# Tuning an antibody against Helmi_09130

The target is the UPF0178 protein Helmi_09130 from Heliobacterium modesticaldum: MKLLIDADACPREVLRTSLELGRRFQVPVWTVASFNHVIASDRHVVVGGAAQETDIKVMNLAEPGDVAVTQDFGLAAMLIGKGVRCLGPSGRLYDAERIDLLLEERELKARFRRGGGRTKGPKKRTAEEDRRFAGALETLLREWNG

The starting antibody Fv, numbered sequentially along each chain, is: VH: QVQLQESGPGLVKPSETLSLTCTVSGFSIKLDHWHWVRQAPGKGLEWLGVIFNTGSPTYNTPFTSRLTISVDTSKNQFSLKLSSVTAADTAVYYCARSDGSTIDHWGQGTLVTVSS VL: EIVLTQSPDFQSVTPKEKVTITCRASQSLGIVLHWYQQKPDQSPKLLIKHASTLMSGIPSRFSGSGSGTDFTLTINSLEAEDAATYYCQQTVRQRQTFGQGTKLEIK

Predicted structure:
């Protein structure tokens, strides 16, 4: 098992927690990004700047039994179909039913905006979200370490 | 090309410590998972433990009190020590590499006999 | 602890026949189960990973299927060189387990 991080637009605290818990539970942590920042992961994979390159690379690297961290619902849907468990930065573990609901909500909001409506933008990240993410990831890794 | 070679005494006396070394060539020991697996004569495969990148090892439950797995990164080697051996510890011992789940490279195996 | 139980323990088989070996797990594995072949006096060799993914260089007469707790290794049109002991392995947990093995011999 390895932990795959979609590092494009990944919150700093989510990345830090993932690296720390990966070390604690001796799970390799691979990061995938369109940038060449210094990241102290076990493997940092740099992709080009074209859209979807990060998503395609995460999908190609993922294997059944892996855990992935991403906020991209489309990528999460594909990874779940591959037998990969997906955890959002908010600590949400995605399943097929939840992904369908989130994709539907995103499309409804996009249609509303095309009609001239306004929707609320993304909320600022909170300490509660960081705690939920850490707790959810730790639960998955304890199950692995069993 | 990755190669693993077990080395150590083929004969160990009861109550003593069985000590084996696996020398890894063609790959850095820091980059993957390193296993010990044994097979008693005529018996099945028994997983002993694993270590990842010089971290703390994880042992098969019956061996937690007797087994030590360690890494020497300067020699690109990892080792097994099994204390207080009996005739039941007579087996072929394999070192192996995995990418975290499947074992894709195995050493040749070395027979260790526990006998007076 | 996850226990893997193989069936049969031993089978004497005729060349060109289809052989089926089963592995049953005490807990759900999803598809995180692997198959190894060990010929006499040799190290084990990985045949199939993740229930059904055939490793490069392995003959297409080998196939794997199953998910959850029930898994099958199939050898279509057995060849003499397939005389070996076959093991399933789970890696759903860091503490891994092997099945007890299934020995195939040629009649």
């Amino acid at each position: 098992m390895k932990l795959l991080i979609d590092a494009d637009a990944c919150p700093r605290e989510v990345l830090r927690t993932s690296l720390e818990l990966g070390r604690r539970f001796q799970v390799p942590v691979w990061t995938v990004a369109s940038f060449n920042h210094v990241i102290a992961s076990d493997r940092h994979v740099v992709v080009g700047g074209a859209a979807q390159e990060t998503d395609i690379k995460v999908m190609n690297l993922a294997e059944p039994g892996d855990v992935a961290v991403t906020q991209d619902f489309g990528l999460a849907a594909m990874l779940i179909g591959k037998g990969v468990r997906c955890l959002g930065p908010s600590g949400r573990l995605y399943d097929a039913e939840r992904i369908d609901l989130l994709l539907e909500e995103r499309e409804l909001k996009a249609r509303f905006r095309r009609g001239g409506g306004r929707t609320k933008g993304p909320k600022k990240r909170t300490a509660e979200e960081d705690r939920r993410f850490a707790g959810a990831l730790e639960t998955l890794l304890r199950e692995w370490n069993g | 090309q990755v190669q693993l070679q077990e080395s150590g005494p083929g004969l160990v006396k009861p109550s003593e410590t069985l000590s084996l070394t696996c020398t890894v060539s063609g790959f850095s020991i820091k980059l993957d998972h390193w296993h010990w697996v044994r097979q008693a004569p005529g018996k099945g495969l028994e997983w002993l433990g694993v270590i990842f990148n010089t971290g703390s090892p994880t042992y098969n439950t019956p061996f937690t009190s007797r087994l030590t797995i360690s890494v020497d990164t300067s020699k690109n080697q990892f080792s097994l020590k099994l204390s207080s051996v009996t005739a039941a510890d007579t087996a072929v011992y394999y070192c192996a590499r995995s990418d975290g789940s499947t074992i894709d490279h195995w050493g040749q195996g070395t027979l260790v006999t526990v006998s007076s | 602890e996850i226990v893997l139980t193989q069936s049969p323990d031993f089978q004497s088989v005729t060349p060109k026949e289809k052989v089926t070996i089963t592995c049953r797990a005490s807990q759900s594995l999803g598809i995180v189960l692997h198959w190894y072949q060990q010929k006499p006096d040799q190290s084990p060799k990985l045949l199939i990973k993740h229930a059904s993914t055939l490793m490069s260089g392995i003959p297409s007469r080998f196939s794997g299927s199953g998910s959850g707790t029930d898994f099958t290794l199939t050898i279509n049109s057995l060849e003499a060189e397939d005389a070996a002991t076959y093991y399933c392995q789970q890696t759903v947990r860091q503490r891994q387990t092997f099945g007890q093995g299934t020995k195939l011999e040629i009649k």

Every structure and binding outcome here is computed rather than measured.

## The heavy CDR2 and the light-chain loops

Q: What do heavy F52D, light V32L and light Q94I do together?

A: Heavy F52 rests against target P28 and D42, light V32 grazes target P64 and G65, and light Q94 lies against target W144, sharing a backbone hydrogen bond. Predicted affinity is much lower. No reliable pose emerges to show which mutation is responsible.

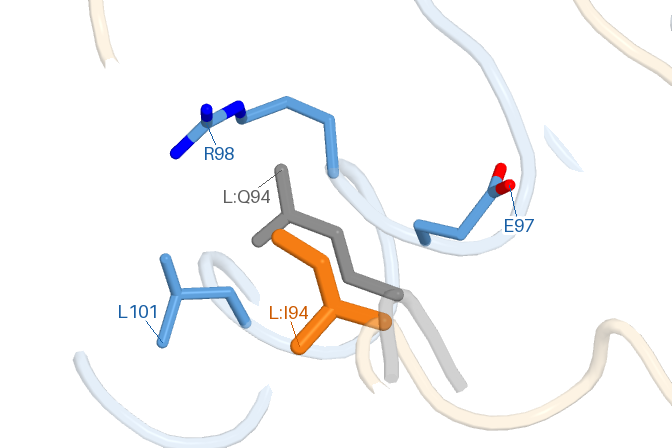
Light Q94I with target E97, R98 and L101 (blue), the old binder overlaid on the new pose, old side chain gray and new orange. Only one of the repeated predictions is pictured each time, with dashes for its possible hydrogen bonds; some don't hold up in repeat predictions, and the text doesn't count them.

Q: What about light H50V alone?

A: Light H50 sits against target E63 and P64. Valine brings a large predicted loss and an uncertain pose. A short, nonpolar side chain may be a poor substitute for a polar ring beside glutamate.

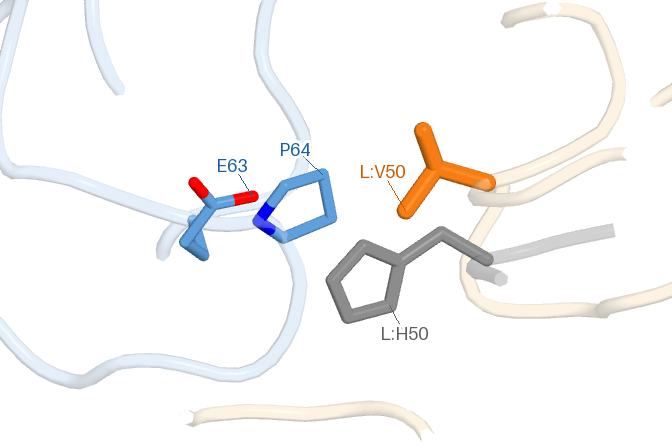
Light H50V with target E63 and P64.

Q: How does a candidate with light V32L, R93M and R95N fare?

A: Light V32 is peripheral, while light R93 and R95 hydrogen-bond to the backbones of target E143 and N145, respectively. The candidate is predicted to bind far more weakly. Losing both arginines could matter, but there is no dependable pose to check.

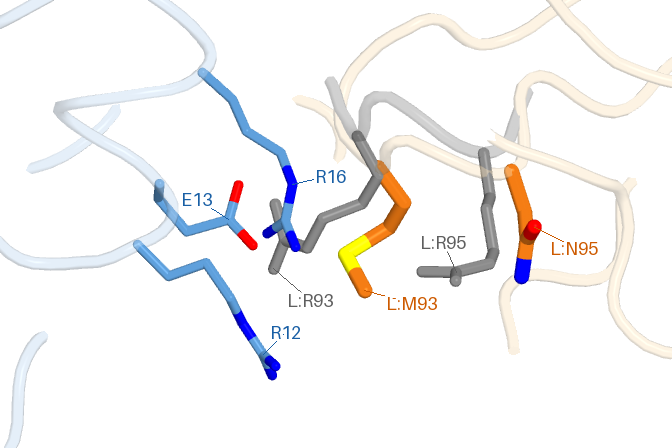
Light R93M and R95N with target R12, E13 and R16, the old binder overlaid on the new pose.

Q: What happens with heavy S56L and light Q94Y?

A: The original residues use their backbones to bond to target Q26 and W144, respectively. The pair is predicted to diminish binding sharply. The antibody's placement is unresolved, and so is the cause.

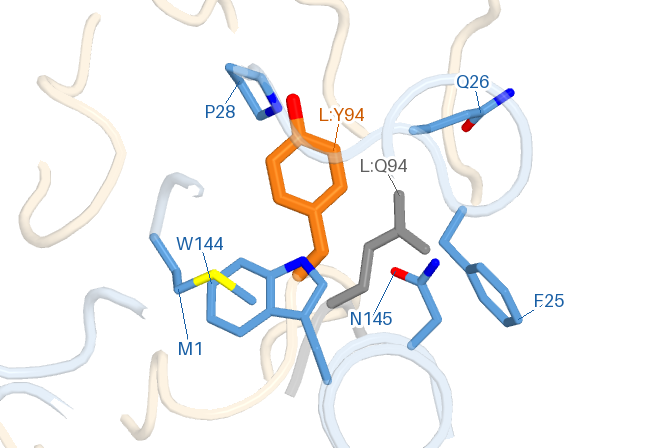
Light Q94Y with target F25, Q26, W144 and N145.

Q: And heavy H33N with light R93K?

A: Heavy H33 touches target P28, and light R93 lies along target E143 and W144. Predicted affinity is again far lower, although lysine preserves the charge. Without a trustworthy pose, the contacts offer no explanation.

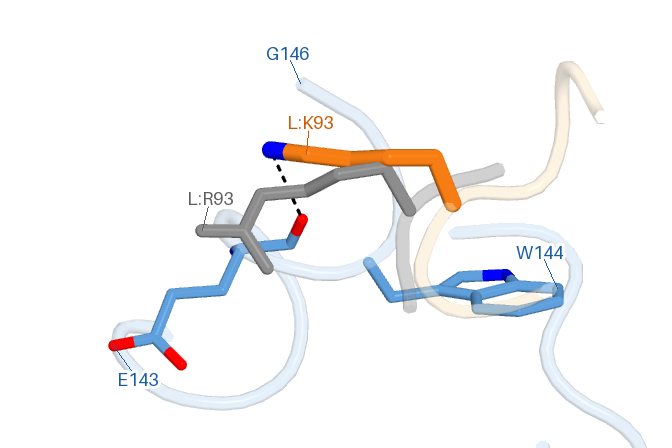
Light R93K with target E143, W144 and G146.

Q: What does light Q94K do by itself?

A: Light Q94 meets target W144 through packing and a backbone hydrogen bond. Lysine gives a large predicted gain, making this the best design so far. It keeps both contacts and adds packing and a hydrogen bond with target N145. Its long stem and charged tip probably let it engage more of this helix end.

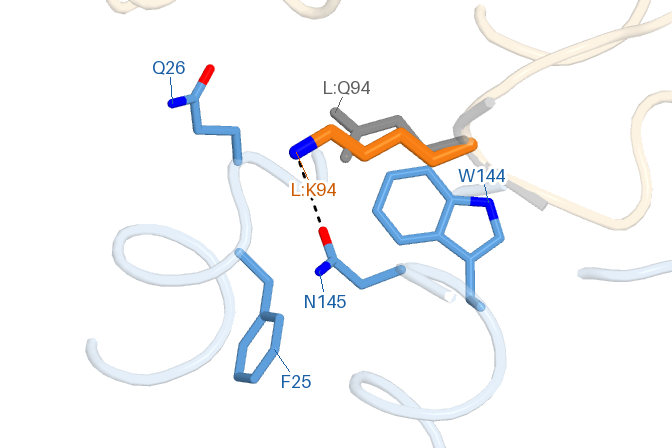
Light Q94K with target F25, Q26, W144 and N145.

## Around target Q26 and W144

Q: With light K94 carried forward, what do heavy D32E, F52N and S56L do?

A: Heavy D32 has no steady contact, heavy F52 touches target P28 and D42, and heavy S56 hydrogen-bonds to target Q26. Predicted affinity is about the same, so the mutations are not kept.

Heavy E32 stays uninvolved, while heavy N52 brushes target Q26 and heavy L56 leans on it. Light I31 gains target G83, but several contacts vanish, including the salt bridge from light K49 to target E63. The new packing may offset those losses.

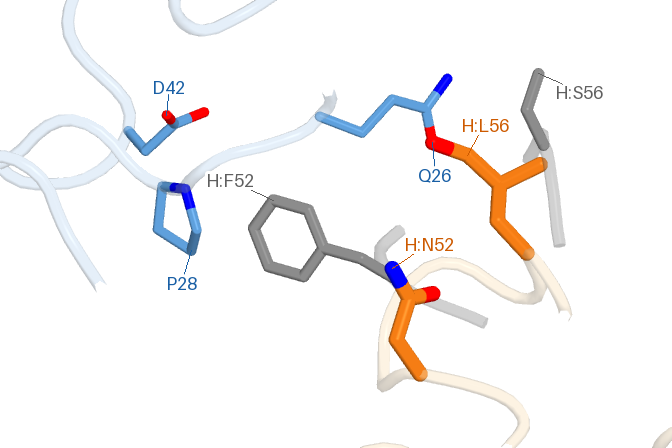
Heavy F52N and S56L with target Q26, P28 and D42.

Q: What comes of light R93K with light K94I?

A: Light R93 contacts target E143 and W144, and light K94 holds target W144 and N145. This candidate is predicted to bind much worse and has no reliable pose. Isoleucine cannot make lysine's side-chain hydrogen bond, a plausible cause that this pair does not isolate.

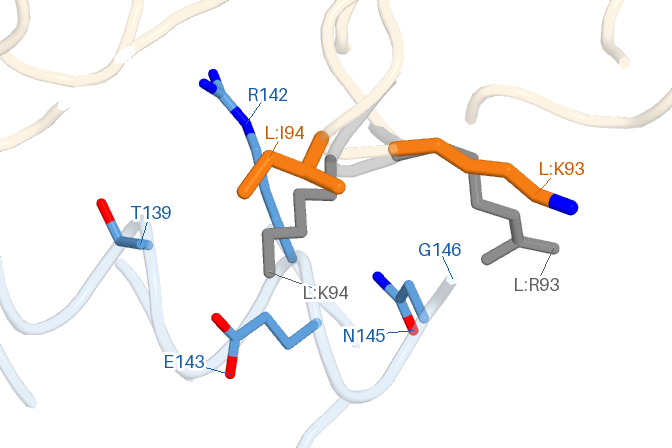
Light K94I and R93K with target R142, E143 and N145, the old binder overlaid on the new pose.

Q: How about heavy S56T and light V92M?

A: Heavy S56 bonds to target Q26 through backbone and side chain, while light V92 skims target W144. Predicted binding is essentially unchanged, and neither mutation is retained. Threonine keeps only the backbone bond, and methionine remains a glancing contact. The serine's side-chain bond therefore seems dispensable.

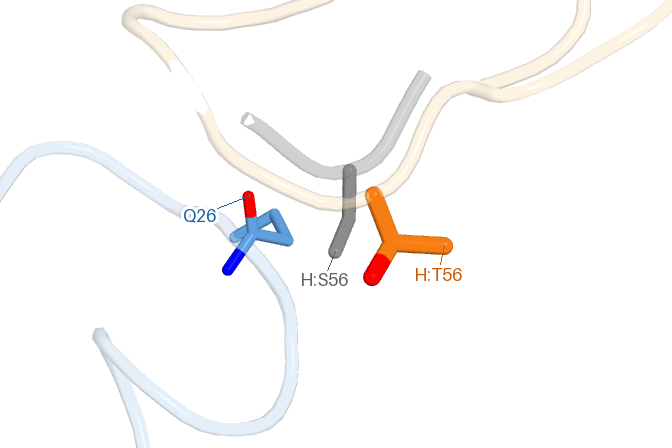
Heavy S56T with target Q26.

Q: What is the effect of light K94M alone?

A: Light K94 touches and hydrogen-bonds to target W144 and N145. Methionine causes a large predicted loss, leaving the pose uncertain. It has similar reach but no charge, suggesting that lysine's amino group matters beyond its length.

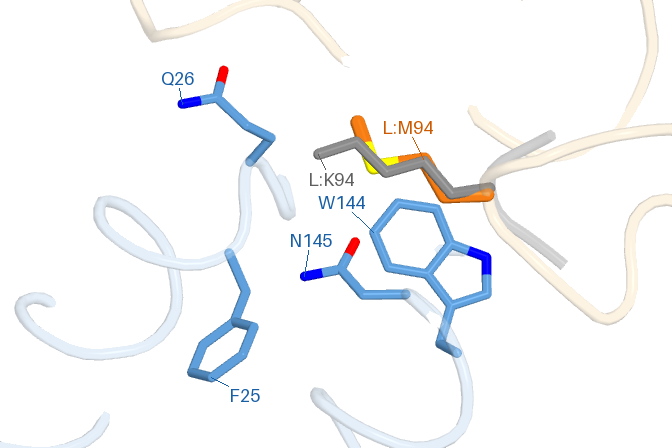
Light K94M with target F25, Q26, W144 and N145.

Q: What if heavy S56H accompanies light K94M?

A: Heavy S56 bonds to target Q26, and light K94 to target W144 and N145. Predicted affinity is far lower than for the best design so far. Both positions keep their backbone bonds, methionine lies against target Q26, W144 and N145, and heavy H33, F52 and T58 gain contacts with target Q26. These additions apparently cannot replace lysine's charged, hydrogen-bonding tip.

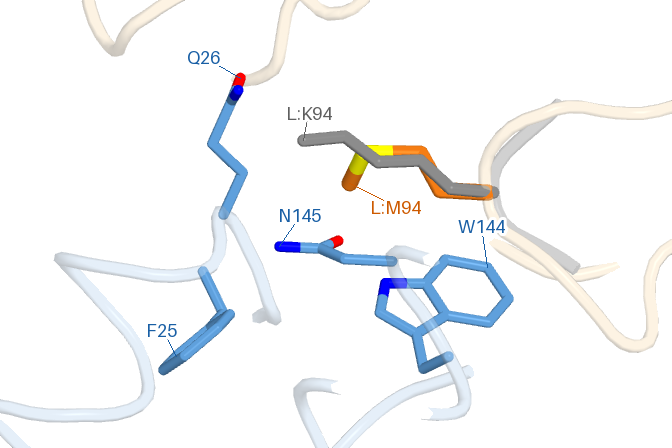
Light K94M in the paired candidate, with target F25, Q26, W144 and N145.

## The CDR3 loops and their neighbors

Q: What do heavy G100T and light Q96R change?

A: Heavy G100 makes a backbone hydrogen bond with target M1, and light Q96 has no steady partner on the target. The candidate is predicted to bind more tightly, and both mutations carry forward. Threonine keeps the bond and settles against target K2 and P28, while arginine makes no lasting contact. The added packing is a likely explanation, though an indirect contribution from arginine remains possible.

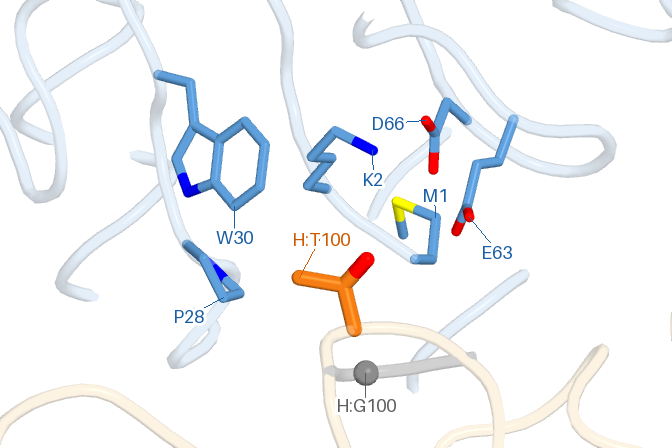
Heavy G100T with target M1, K2 and P28.

Q: Where do light I31V, V92R and R93K lead?

A: Light I31 rests on target P64, light V92 grazes target W144, and light R93 contacts target E143 and W144. There is a slight predicted gain, so all three join the best design so far. Valine still touches target P64, lysine keeps only the bond to the backbone of target E143, and the new arginine approaches the similarly charged target R85. These contacts do not explain the gain.

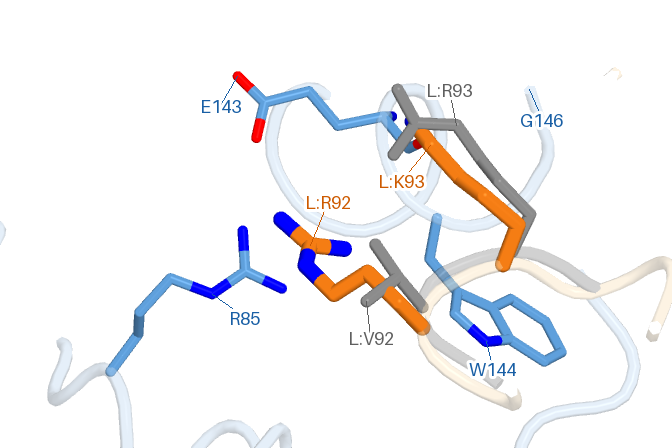
Light R93K and V92R with target R85, E143 and W144.

Q: How do heavy S56H and light H50I fare?

A: Heavy S56 bonds to target Q26, and light H50 spans target E63 and P64. The pair is predicted to bind far more weakly. Isoleucine reaches only target P64, and heavy H56 trades the bond for packing. Heavy H33 and F52 leave target P28 as new contacts form with target Q26, D42 and R43. The result echoes light H50V, suggesting that branched, nonpolar residues suit this site poorly, though heavy S56H may contribute.

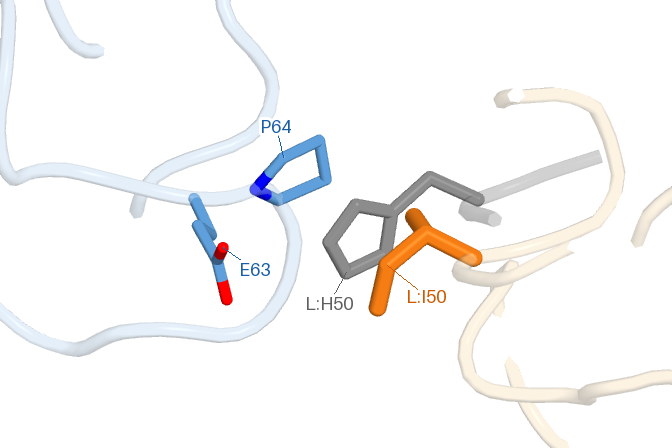
Light H50I with target E63 and P64.

Q: What does heavy T100F do?

A: Heavy T100 bonds to target M1 and touches target K2 and P28. Phenylalanine is predicted to diminish binding. It keeps those contacts and adds packing against target M1 and W30, but heavy H33, heavy F52 and light V32 lose contact with target P28, D42 and P64, respectively. The bulky ring may push the surrounding loops away.

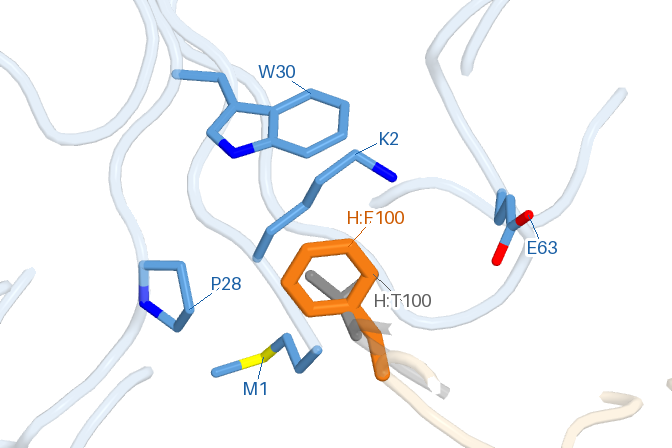
Heavy T100F with target M1, K2, P28 and W30.

Q: What about heavy T100G with light K93R?

A: Heavy T100 contacts target M1, K2 and P28, and light K93 bonds to the backbone of target E143. Restoring the starting residues gives a predicted loss. Arginine regains target W144, but glycine keeps only its backbone bond, and heavy S56 and light V32 lose their hold on target Q26 and P64. This fits a role for threonine's packing without isolating it.

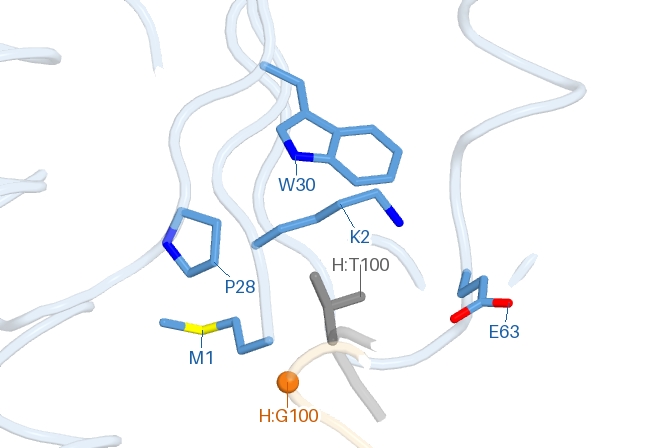
Heavy T100G with target M1, K2 and P28.

## The whole interface

The best design overall carries heavy G100T and light I31V, V92R, R93K, Q94K and Q96R, and is predicted to bind far better than the start: VH: QVQLQESGPGLVKPSETLSLTCTVSGFSIKLDHWHWVRQAPGKGLEWLGVIFNTGSPTYNTPFTSRLTISVDTSKNQFSLKLSSVTAADTAVYYCARSDTSTIDHWGQGTLVTVSS VL: EIVLTQSPDFQSVTPKEKVTITCRASQSLGVVLHWYQQKPDQSPKLLIKHASTLMSGIPSRFSGSGSGTDFTLTINSLEAEDAATYYCQQTRKKRRTFGQGTKLEIK

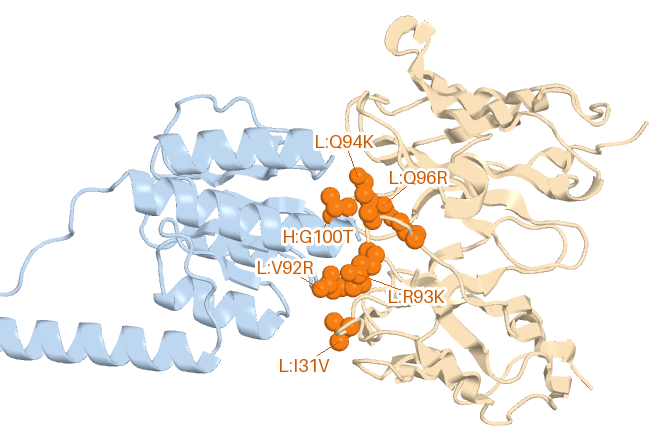
The final complex, target pale blue and binder pale orange, with side chains that differ from the start as orange spheres.

The predictions most clearly favor lysine at light 94, lying against target W144 and hydrogen-bonding to target N145 and, in the final design, the backbone of target F25. They also favor histidine at light 50, against target E63 and P64. At heavy 100, a compact side chain such as threonine appears to suit target K2 and P28.

Around these positions, heavy H33 and F52 place rings against target P28, light K49 pairs with target E63, and basic residues at light 93 and 95 bond to the target backbone, though none is tested alone.

The predictions argue against nonpolar replacements at light 50 or 94 and a large ring at heavy 100. Extra contacts offer little when they come at the expense of a well-placed polar group or the fit of neighboring loops.